The target is a DUF2288 domain-containing protein from Halothiobacillus.

Target sequence: MNLPMNPENEPRDTVSTSIACEEPLDRWALFFGQTAPIGWAQIEPFFARGQVIHVGSSLDLVEVAVAVAEDDKSRVADWMASGDFVLLPTDIARHWSSDAADLWGVVVTPWVLIQDRSSNDAPVE

Starting minibinder sequence: SGFIPAMILLQQAIQQGASPEEVRRGLRELIERYEREIIDDPAVKSYLEMMKRKVEEYIRRAEAAQ

Backbone model:
Amino acid sequence: MNLPMNPENEPRDTVSTSIACEEPLDRWALFFGQTAPIGWAQIEPFFARGQVIHVGSSLDLVEVAVAVAEDDKSRVADWMASGDFVLLPTDIARHWSSDAADLWGVVVTPWVLIQDRSSNDAPVE
Amino acid sequence: SGFIPAMILLQQAIQQGASPEEVRRGLRELIERYEREIIDDPAVKSYLEMMKRKVEEYIRRAEAAQ
């Protein structure tokens, strides 16, 4: 019953993710679990078939994957108009093939969604 | 194939300088899918109207350059 107050060194990254209510766990969780770092060698075959989507760095890649899978035409149209959702342009592909970029990917068949997170030390909003 | 793939392919055709015939066909396919799926969504309708104008300008410039 002597429980002294110990100073706790909490990690700086104790930010709790907000609990998502009423989402279909299977789809969001599926894409969240599939989202991973990926290299150009793995992307190139899909790029050659015209299946790679460049996702803008300000978007949530998992949220985009869910929207595509749910056929959310409204959100995709808005993102395409703002330039945040486009088939991967050749000049960007060439850049990724030659530079060490921090690329993250998720598959929403037949598309491979790729986001460059090279500035992920300080996320830009 | 669906409406989202049709939007992506039309955007690509324009970006890559595809022929007026290819771009016109892409727009026609997009319009036909819009009408068939009965998409009554303001954002999608706005995007489609924007794309109609872009394609008209694209074709006009390409044909004037001949």

All structures and effects on binding described here came from computation, not from experiment.

The first design changed the binder's M to F at position 7, in helix 1, and Y to L at position 47, in helix 3. Both original residues lay against the target's helical A77 and M80, with M7 also reaching V76 and Y47 reaching A81. Predicted affinity fell sharply, and no reliable complex emerged. A rigid ring in place of flexible methionine, beside a smaller residue at 47, may have fitted this surface poorly.

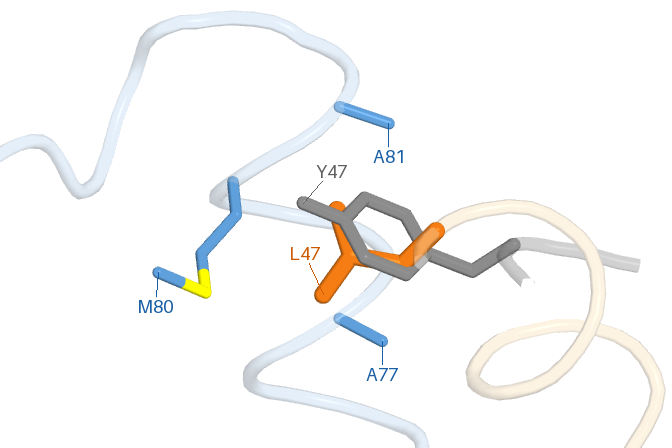
Y to L at position 47 beside target A77, M80 and A81, with the old side chain in gray, the new one in orange and target residues in blue. Throughout, dashed lines are the polar contacts of just the one model drawn; only those that persist from model to model count as bonds in the text.

The starting binder next received I to V at position 8 in helix 1, with I to F at position 39 and D to E at position 41 in a loop. I8 touched the target's I53, F85 and W111, I39 made no lasting contact, and D41 hydrogen-bonded to target S74. Predicted affinity was lower. E41 kept the hydrogen bond and F39 stayed unengaged, while V8 exchanged F85 for L87. Valine was perhaps too short to span this hydrophobic patch.

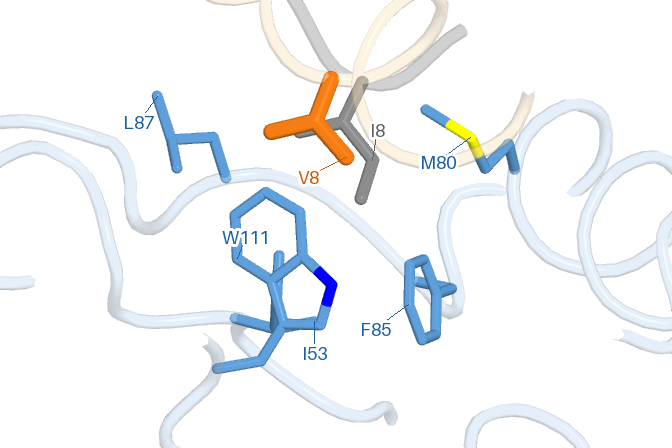
I to V at position 8, with target I53, F85, L87 and W111.

Another design combined F to H at position 3 and I to L at position 4, in helix 1, with E to I at position 37, in helix 2. F3 rested on the target's K73, I4 met D71, K73 and V76, and E37 only grazed K73. The combination was predicted to be very damaging, and the binder could not be placed with confidence. All the mutations bordered K73, so its surroundings may be sensitive to shape and polarity.

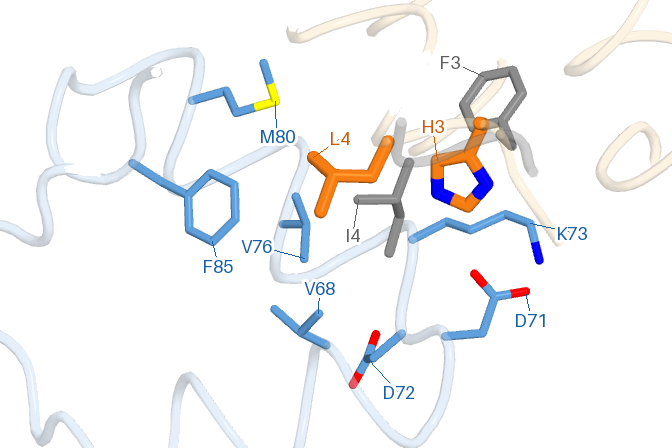
F to H at position 3 and I to L at position 4, overlaid on the earlier pose near target D71, K73 and V76.

P to L at position 5 and Q to W at position 15, both in helix 1, were tried with I to Y at loop position 39. P5 touched the target's W111, Q15 brushed V86 and L87, and I39 was unengaged. Predicted affinity decreased. L5 still met W111, W15 reached P89, and Y39 found no partner. These contacts did not explain the loss.

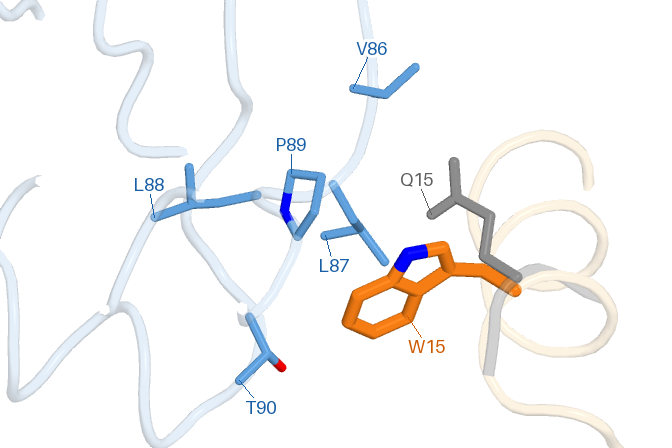
Q to W at position 15, with target V86, L87 and P89.

Helix 1 then took M to F at position 7, I to M at position 8 and Q to M at position 12. M7 had covered the target's V76, A77 and M80, I8 its I53, F85 and W111, and Q12 its L87. This was predicted to weaken binding greatly, leaving no dependable pose. F7 had now appeared in two such designs, suggesting a poor fit, though it was never tested alone.

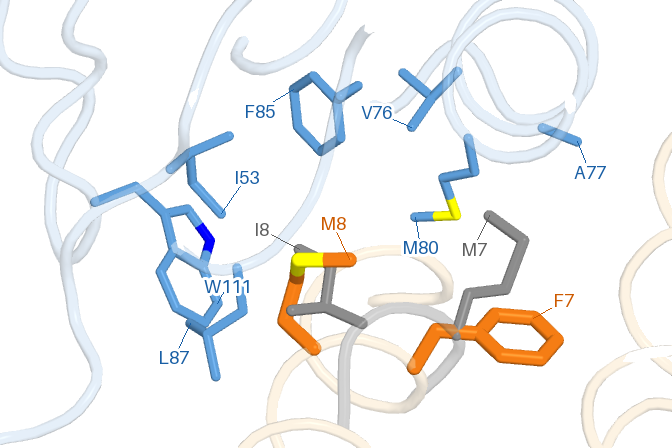
M to F at position 7 and I to M at position 8, with target I53, V76, M80, F85 and W111.

P to D at position 5 came with A to R at loop position 18 and S to K at position 46 in helix 3. Of the original residues, only P5 touched the target, at W111. Predicted affinity rose, and this design became the current lead. D5 hydrogen-bonded to W111, plausibly accepting the indole NH, while R18 and K46 made no lasting contact. Along helix 1, L9 now met W111, and Q12 and Q15 bonded to the backbone of target G50 and L88, although M7 lost V76 and A77. The helix seemed to have settled into a better polar fit, but no mutation could be credited individually.

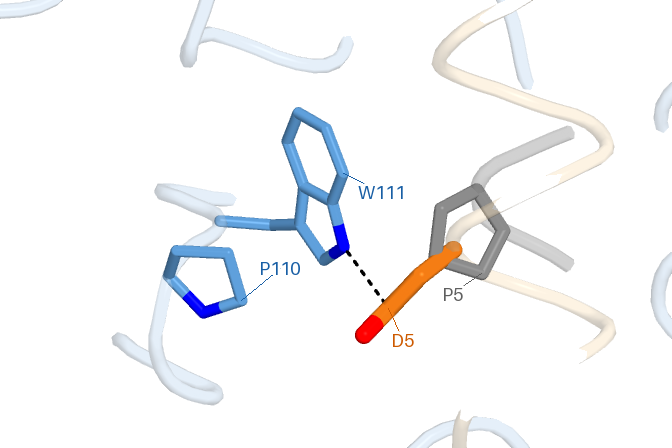
P to D at position 5, with target P110 and W111.

The current lead was given I to R at position 4 and A to N at position 43 in helix 3. I4 nestled among the target's V68, D71, D72, K73 and V76, and A43 sat against S74. Predicted affinity was far lower, and the binding mode became uncertain. Despite the nearby aspartates, the site around position 4 probably suited a compact hydrocarbon better than a long, charged chain.

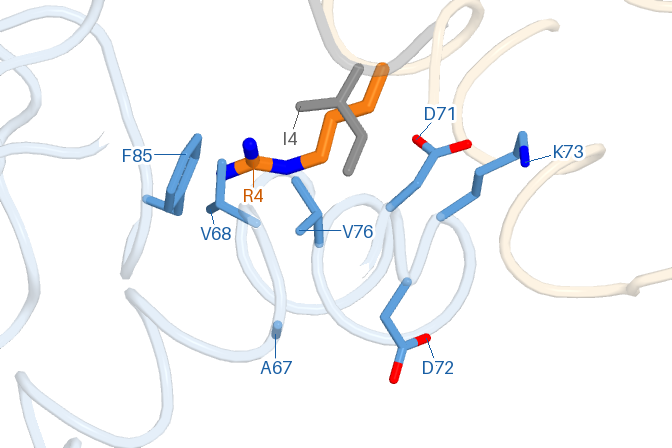
I to R at position 4, overlaid on the earlier pose among target V68, D71, D72, K73 and V76.

The next mutations were S to R at position 1, D to R at position 5 and Q to I at position 15. The terminal S1 was free, whereas D5 hydrogen-bonded to the target's W111 and Q15 to the backbone of L88. Predicted affinity dropped steeply. R1 stayed free, R5 merely leaned on W111, and I15 scarcely reached L87. L9 also lost W111. Neither new side chain at 5 or 15 can accept a hydrogen bond, and the lost bonds probably outweighed M7's recovered contacts with V76 and A77.

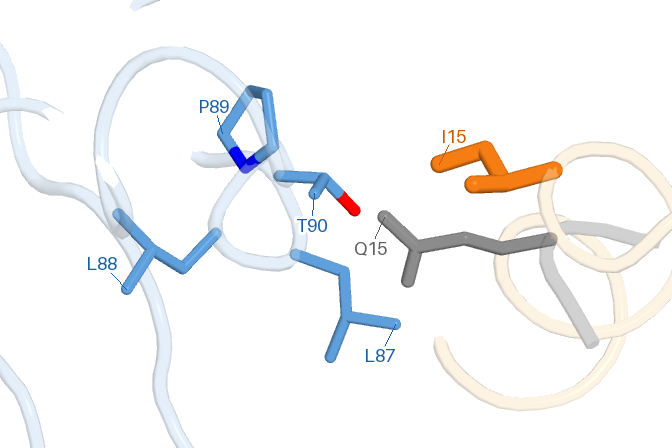
Q to I at position 15, with target L87, L88 and P89.

I to V at position 8 was revisited, now with A to T at position 43. In the current lead, I8 touched the target's I53, F85, L87 and W111, and A43 touched S74. The pair was predicted to weaken binding substantially. T43 added target D78, but the binder's D41 stopped resting against S74, and V8 again fell short of F85. That repeated loss suggested that isoleucine's extra carbon mattered.

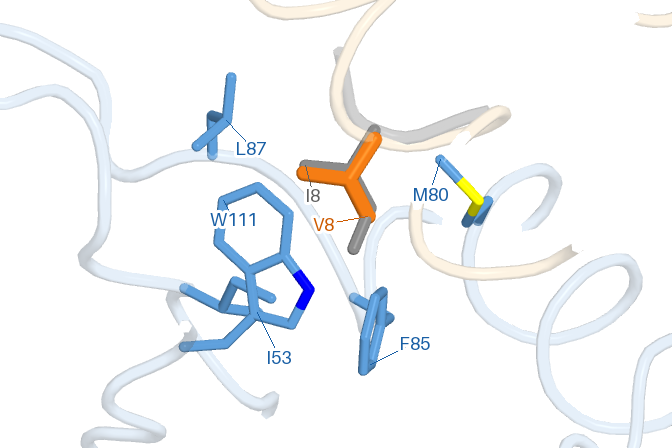
I to V at position 8, with target I53, F85, L87 and W111.

A further design carried I to F at position 8, L to I at position 9 and Q to Y at position 16, all in helix 1. I8 occupied the hydrophobic patch, L9 lay on the target's W111, and Q16 skimmed R49. Predicted affinity decreased greatly. F8 extended to target M80 and V86, and Y16 touched G50 and bonded to the backbone of target F47. However, I9 nearly left W111 and I4 lost K73. The bulkier residues may have gained their contacts by displacing the helix.

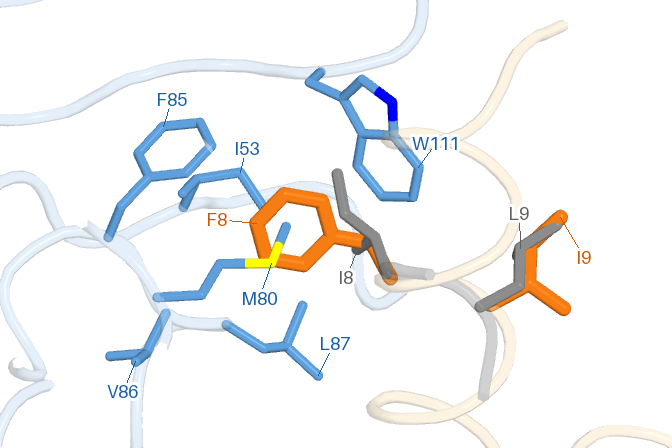
I to F at position 8 and L to I at position 9, with target I53, M80, F85, V86 and W111.

M to Q at position 7, Q to K at position 11 and Q to I at position 15 were then combined in helix 1. M7 and Q11 both touched the target's M80, and Q15 bonded to the L88 backbone. The set was predicted to be highly damaging and gave no trustworthy complex. Greater polarity beside M80 and removal of the amide at 15 were both plausible causes.

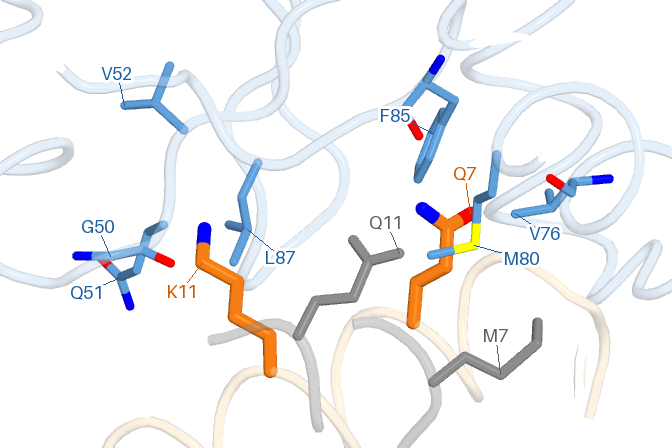
M to Q at position 7 and Q to K at position 11, overlaid on the earlier pose near target V76, M80, F85 and L87.

G to S at position 2, in the N-terminal loop, was paired with R to K at position 25, in helix 2. Neither original residue had a persistent target contact. Predicted affinity increased, making this the current lead. S2 rested against the target's D71, while K25 remained out of contact. The added side chain was the likelier contributor, though an indirect effect of K25 could not be excluded.

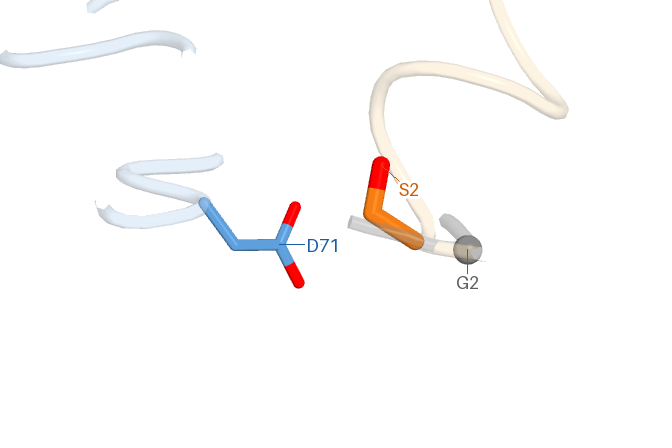
G to S at position 2, with target D71.

That design received S to R at position 2, plus Y to W at position 47 and R to K at position 61 in helix 3. S2 touched the target's D71, Y47 touched M80, and R61 had no partner. The mutations were predicted to strengthen binding and were carried forward in the current lead. R2 lay along target V68 and D71 and hydrogen-bonded to the T109 backbone, W47 covered A77 and M80, and K61 stayed free. M7 regained A77, and the binder's I39 replaced I38 against K73. Arginine's reach and positive charge probably suited the acidic loop, while the larger indole offered more nonpolar surface to the target helix.

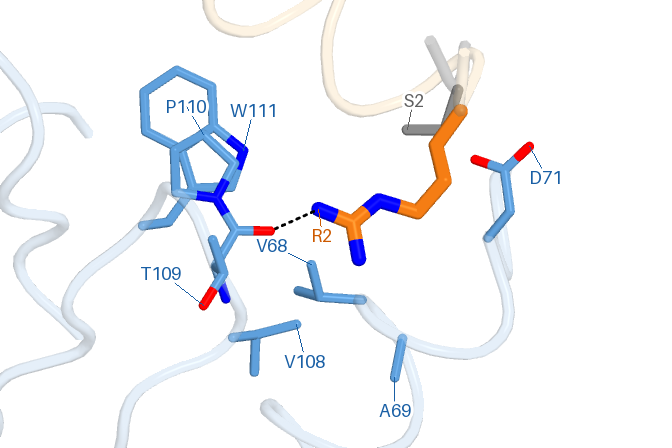
S to R at position 2, with target V68, D71 and T109.

R to G at position 2 and W to Y at position 47 restored the starting residues at both sites. R2 had linked the target's V68, D71 and T109, and W47 had covered A77 and M80. Predicted affinity fell. G2 hardly reached D71, and although Y47 retained both partners, M7 lost A77 and I39 lost K73. Since K61 was still present, the result supported R2, W47 or both as the source of the earlier gain.

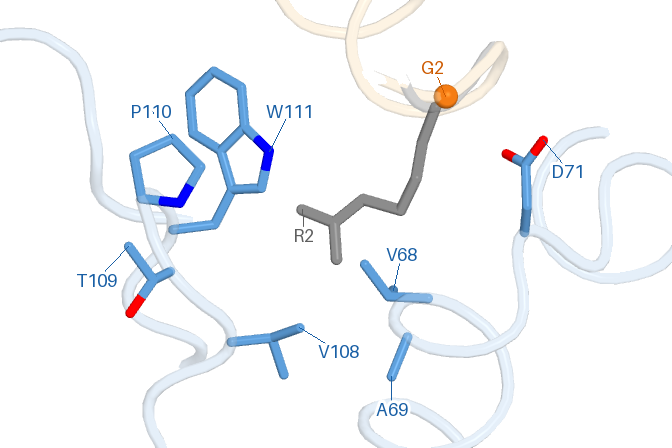
R to G at position 2, with target V68, D71 and T109.

Another design introduced I to V at position 4 and Q to N at position 16 in helix 1, and V to H at position 44 in helix 3. I4 filled its site between the target's V68 and V76, Q16 grazed R49 and G50, and V44 touched K73. Predicted affinity was much lower. V4 kept V76 and a backbone hydrogen bond to D71 but lost V68, D72 and K73. N16 drew away, while H44 still met K73. An underfilled site at position 4 was the most apparent explanation.

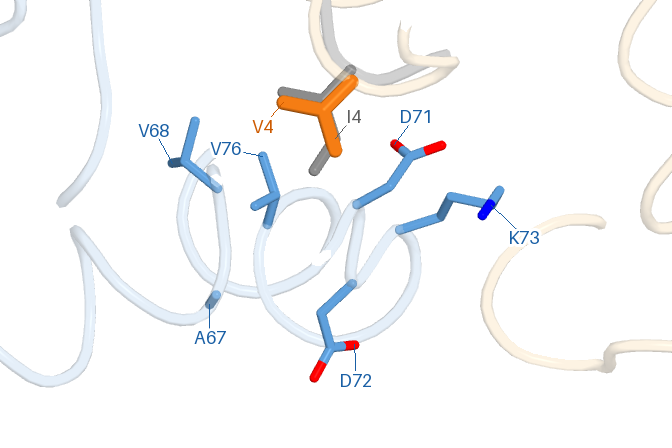
I to V at position 4, with target V68, D71, D72, K73 and V76.

M to V at position 7 was tested alongside I to Y at position 8 and Q to Y at position 12. M7 touched the target's A77 and M80, I8 sat in the hydrophobic patch, and Q12 met L87 and bonded to the G50 backbone. Predicted affinity fell a long way, with no well-defined pose. Tyrosines on successive helical turns may have crowded the target's strands.

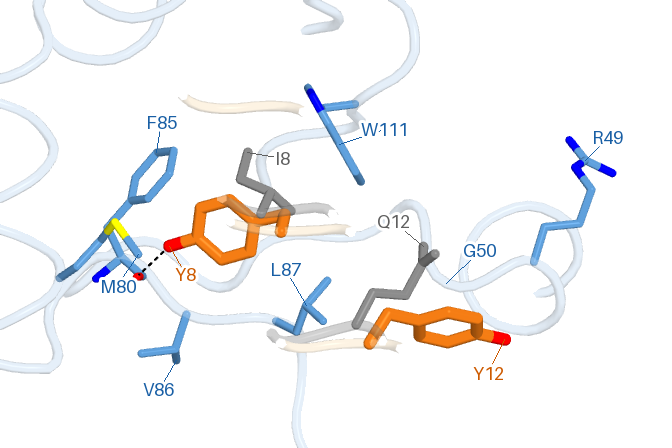
I to Y at position 8 and Q to Y at position 12, with target G50, F85, L87 and W111.

Next came I to Q at position 4, D to W at position 5 and Q to V at position 15. I4 sat beside the target's V68 and V76, while D5 and Q15 hydrogen-bonded to W111 and the L88 backbone. These mutations were predicted to be severely damaging, and no convincing complex formed. They put a polar group in a partly nonpolar site and removed hydrogen-bond acceptors, any of which could have contributed.

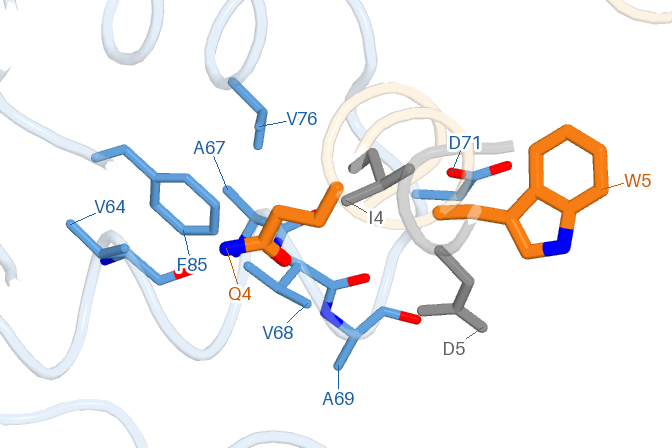
I to Q at position 4 and D to W at position 5, overlaid on the earlier pose near target V68, D71 and V76.

Q to Y at position 15 was joined by V to T at position 44 and W to M at position 47. Q15 engaged the target's L87 and L88, V44 its K73, and W47 its A77 and M80. Predicted affinity decreased markedly. Y15 bonded to target T90 instead, and T44 made only glancing contact with K73. M47 spread to K73 and V76, yet M7 lost A77 and I39 lost K73, as when tyrosine was restored at 47. Tryptophan may therefore have helped seat its neighbors.

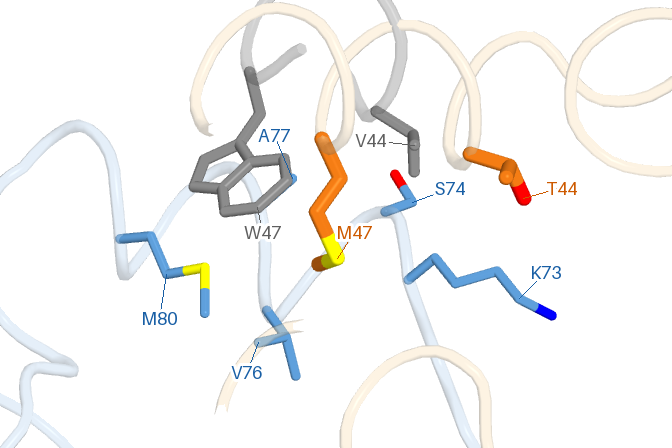
V to T at position 44 and W to M at position 47, with target K73, V76, A77 and M80.

Helix 1 was also altered by F to N at position 3, I to W at position 8 and L to M at position 9. F3 lay on the target's K73 and bonded through its backbone to D71, while I8 occupied the hydrophobic patch and L9 touched W111. Predicted affinity was far lower, and the binder's placement was unresolved. Tryptophan was probably too large for position 8, and asparagine offered little cover for the lysine's hydrocarbon chain.

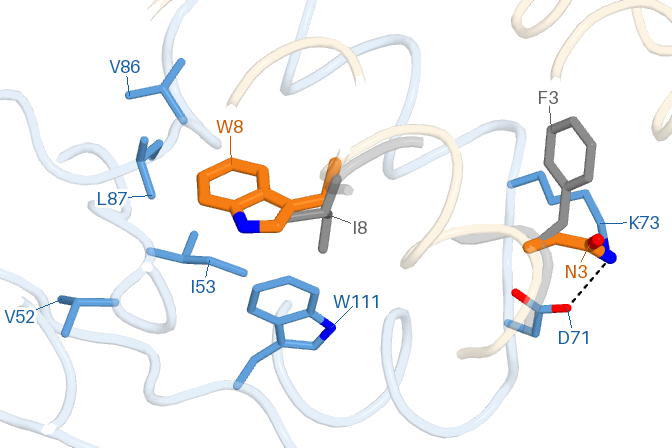
F to N at position 3 and I to W at position 8, with target I53, D71, K73, L87 and W111.

The best design overall was the one that introduced R2, W47 and K61, and it also inherited D5, R18, K25 and K46. Its interface was modelled with confidence, and its predicted affinity was far higher than that of the starting binder.

Final sequence: SRFIDAMILLQQAIQQGRSPEEVRKGLRELIERYEREIIDDPAVKKWLEMMKRKVEEYIRKAEAAQ

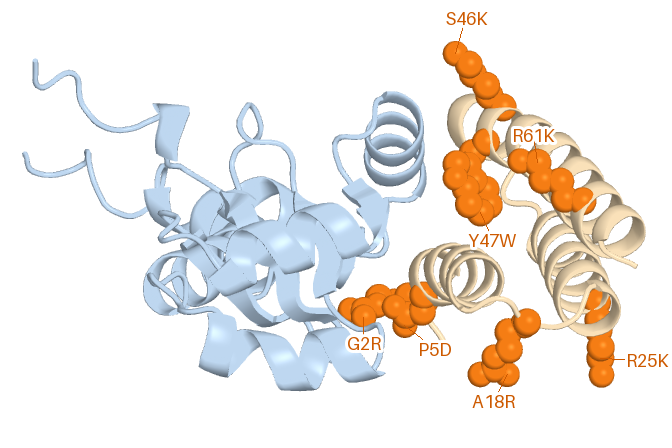
The final complex, with the target in pale blue, the binder in pale orange and side chains that differ from the start as orange spheres.

On this target, the predictions favored a binder helix with closely fitting hydrophobic residues: isoleucine at position 4 against the target's V68, V76 and D71 loop, and isoleucine at position 8 against I53, F85, L87 and W111. Supporting these were the binder's F3 and V44 on target K73, its L9 on W111, and its M7 and W47 on A77 and M80. Around this core, the favored residues were polar: arginine at position 2 to reach target D71 and the T109 backbone, aspartate at 5 to bond with W111, and glutamines at 12 and 15 to bond with the G50 and L88 backbone.

The predictions argued against smaller, polar or reshaped residues at position 4, smaller or aromatic ones at 8, replacement of M7, and loss of the hydrogen bonds at 5 and 15. Because mutations always came in groups, these preferences remained inferences. Extra contacts made by one side chain often accompanied lower predicted affinity when its neighbors lost theirs.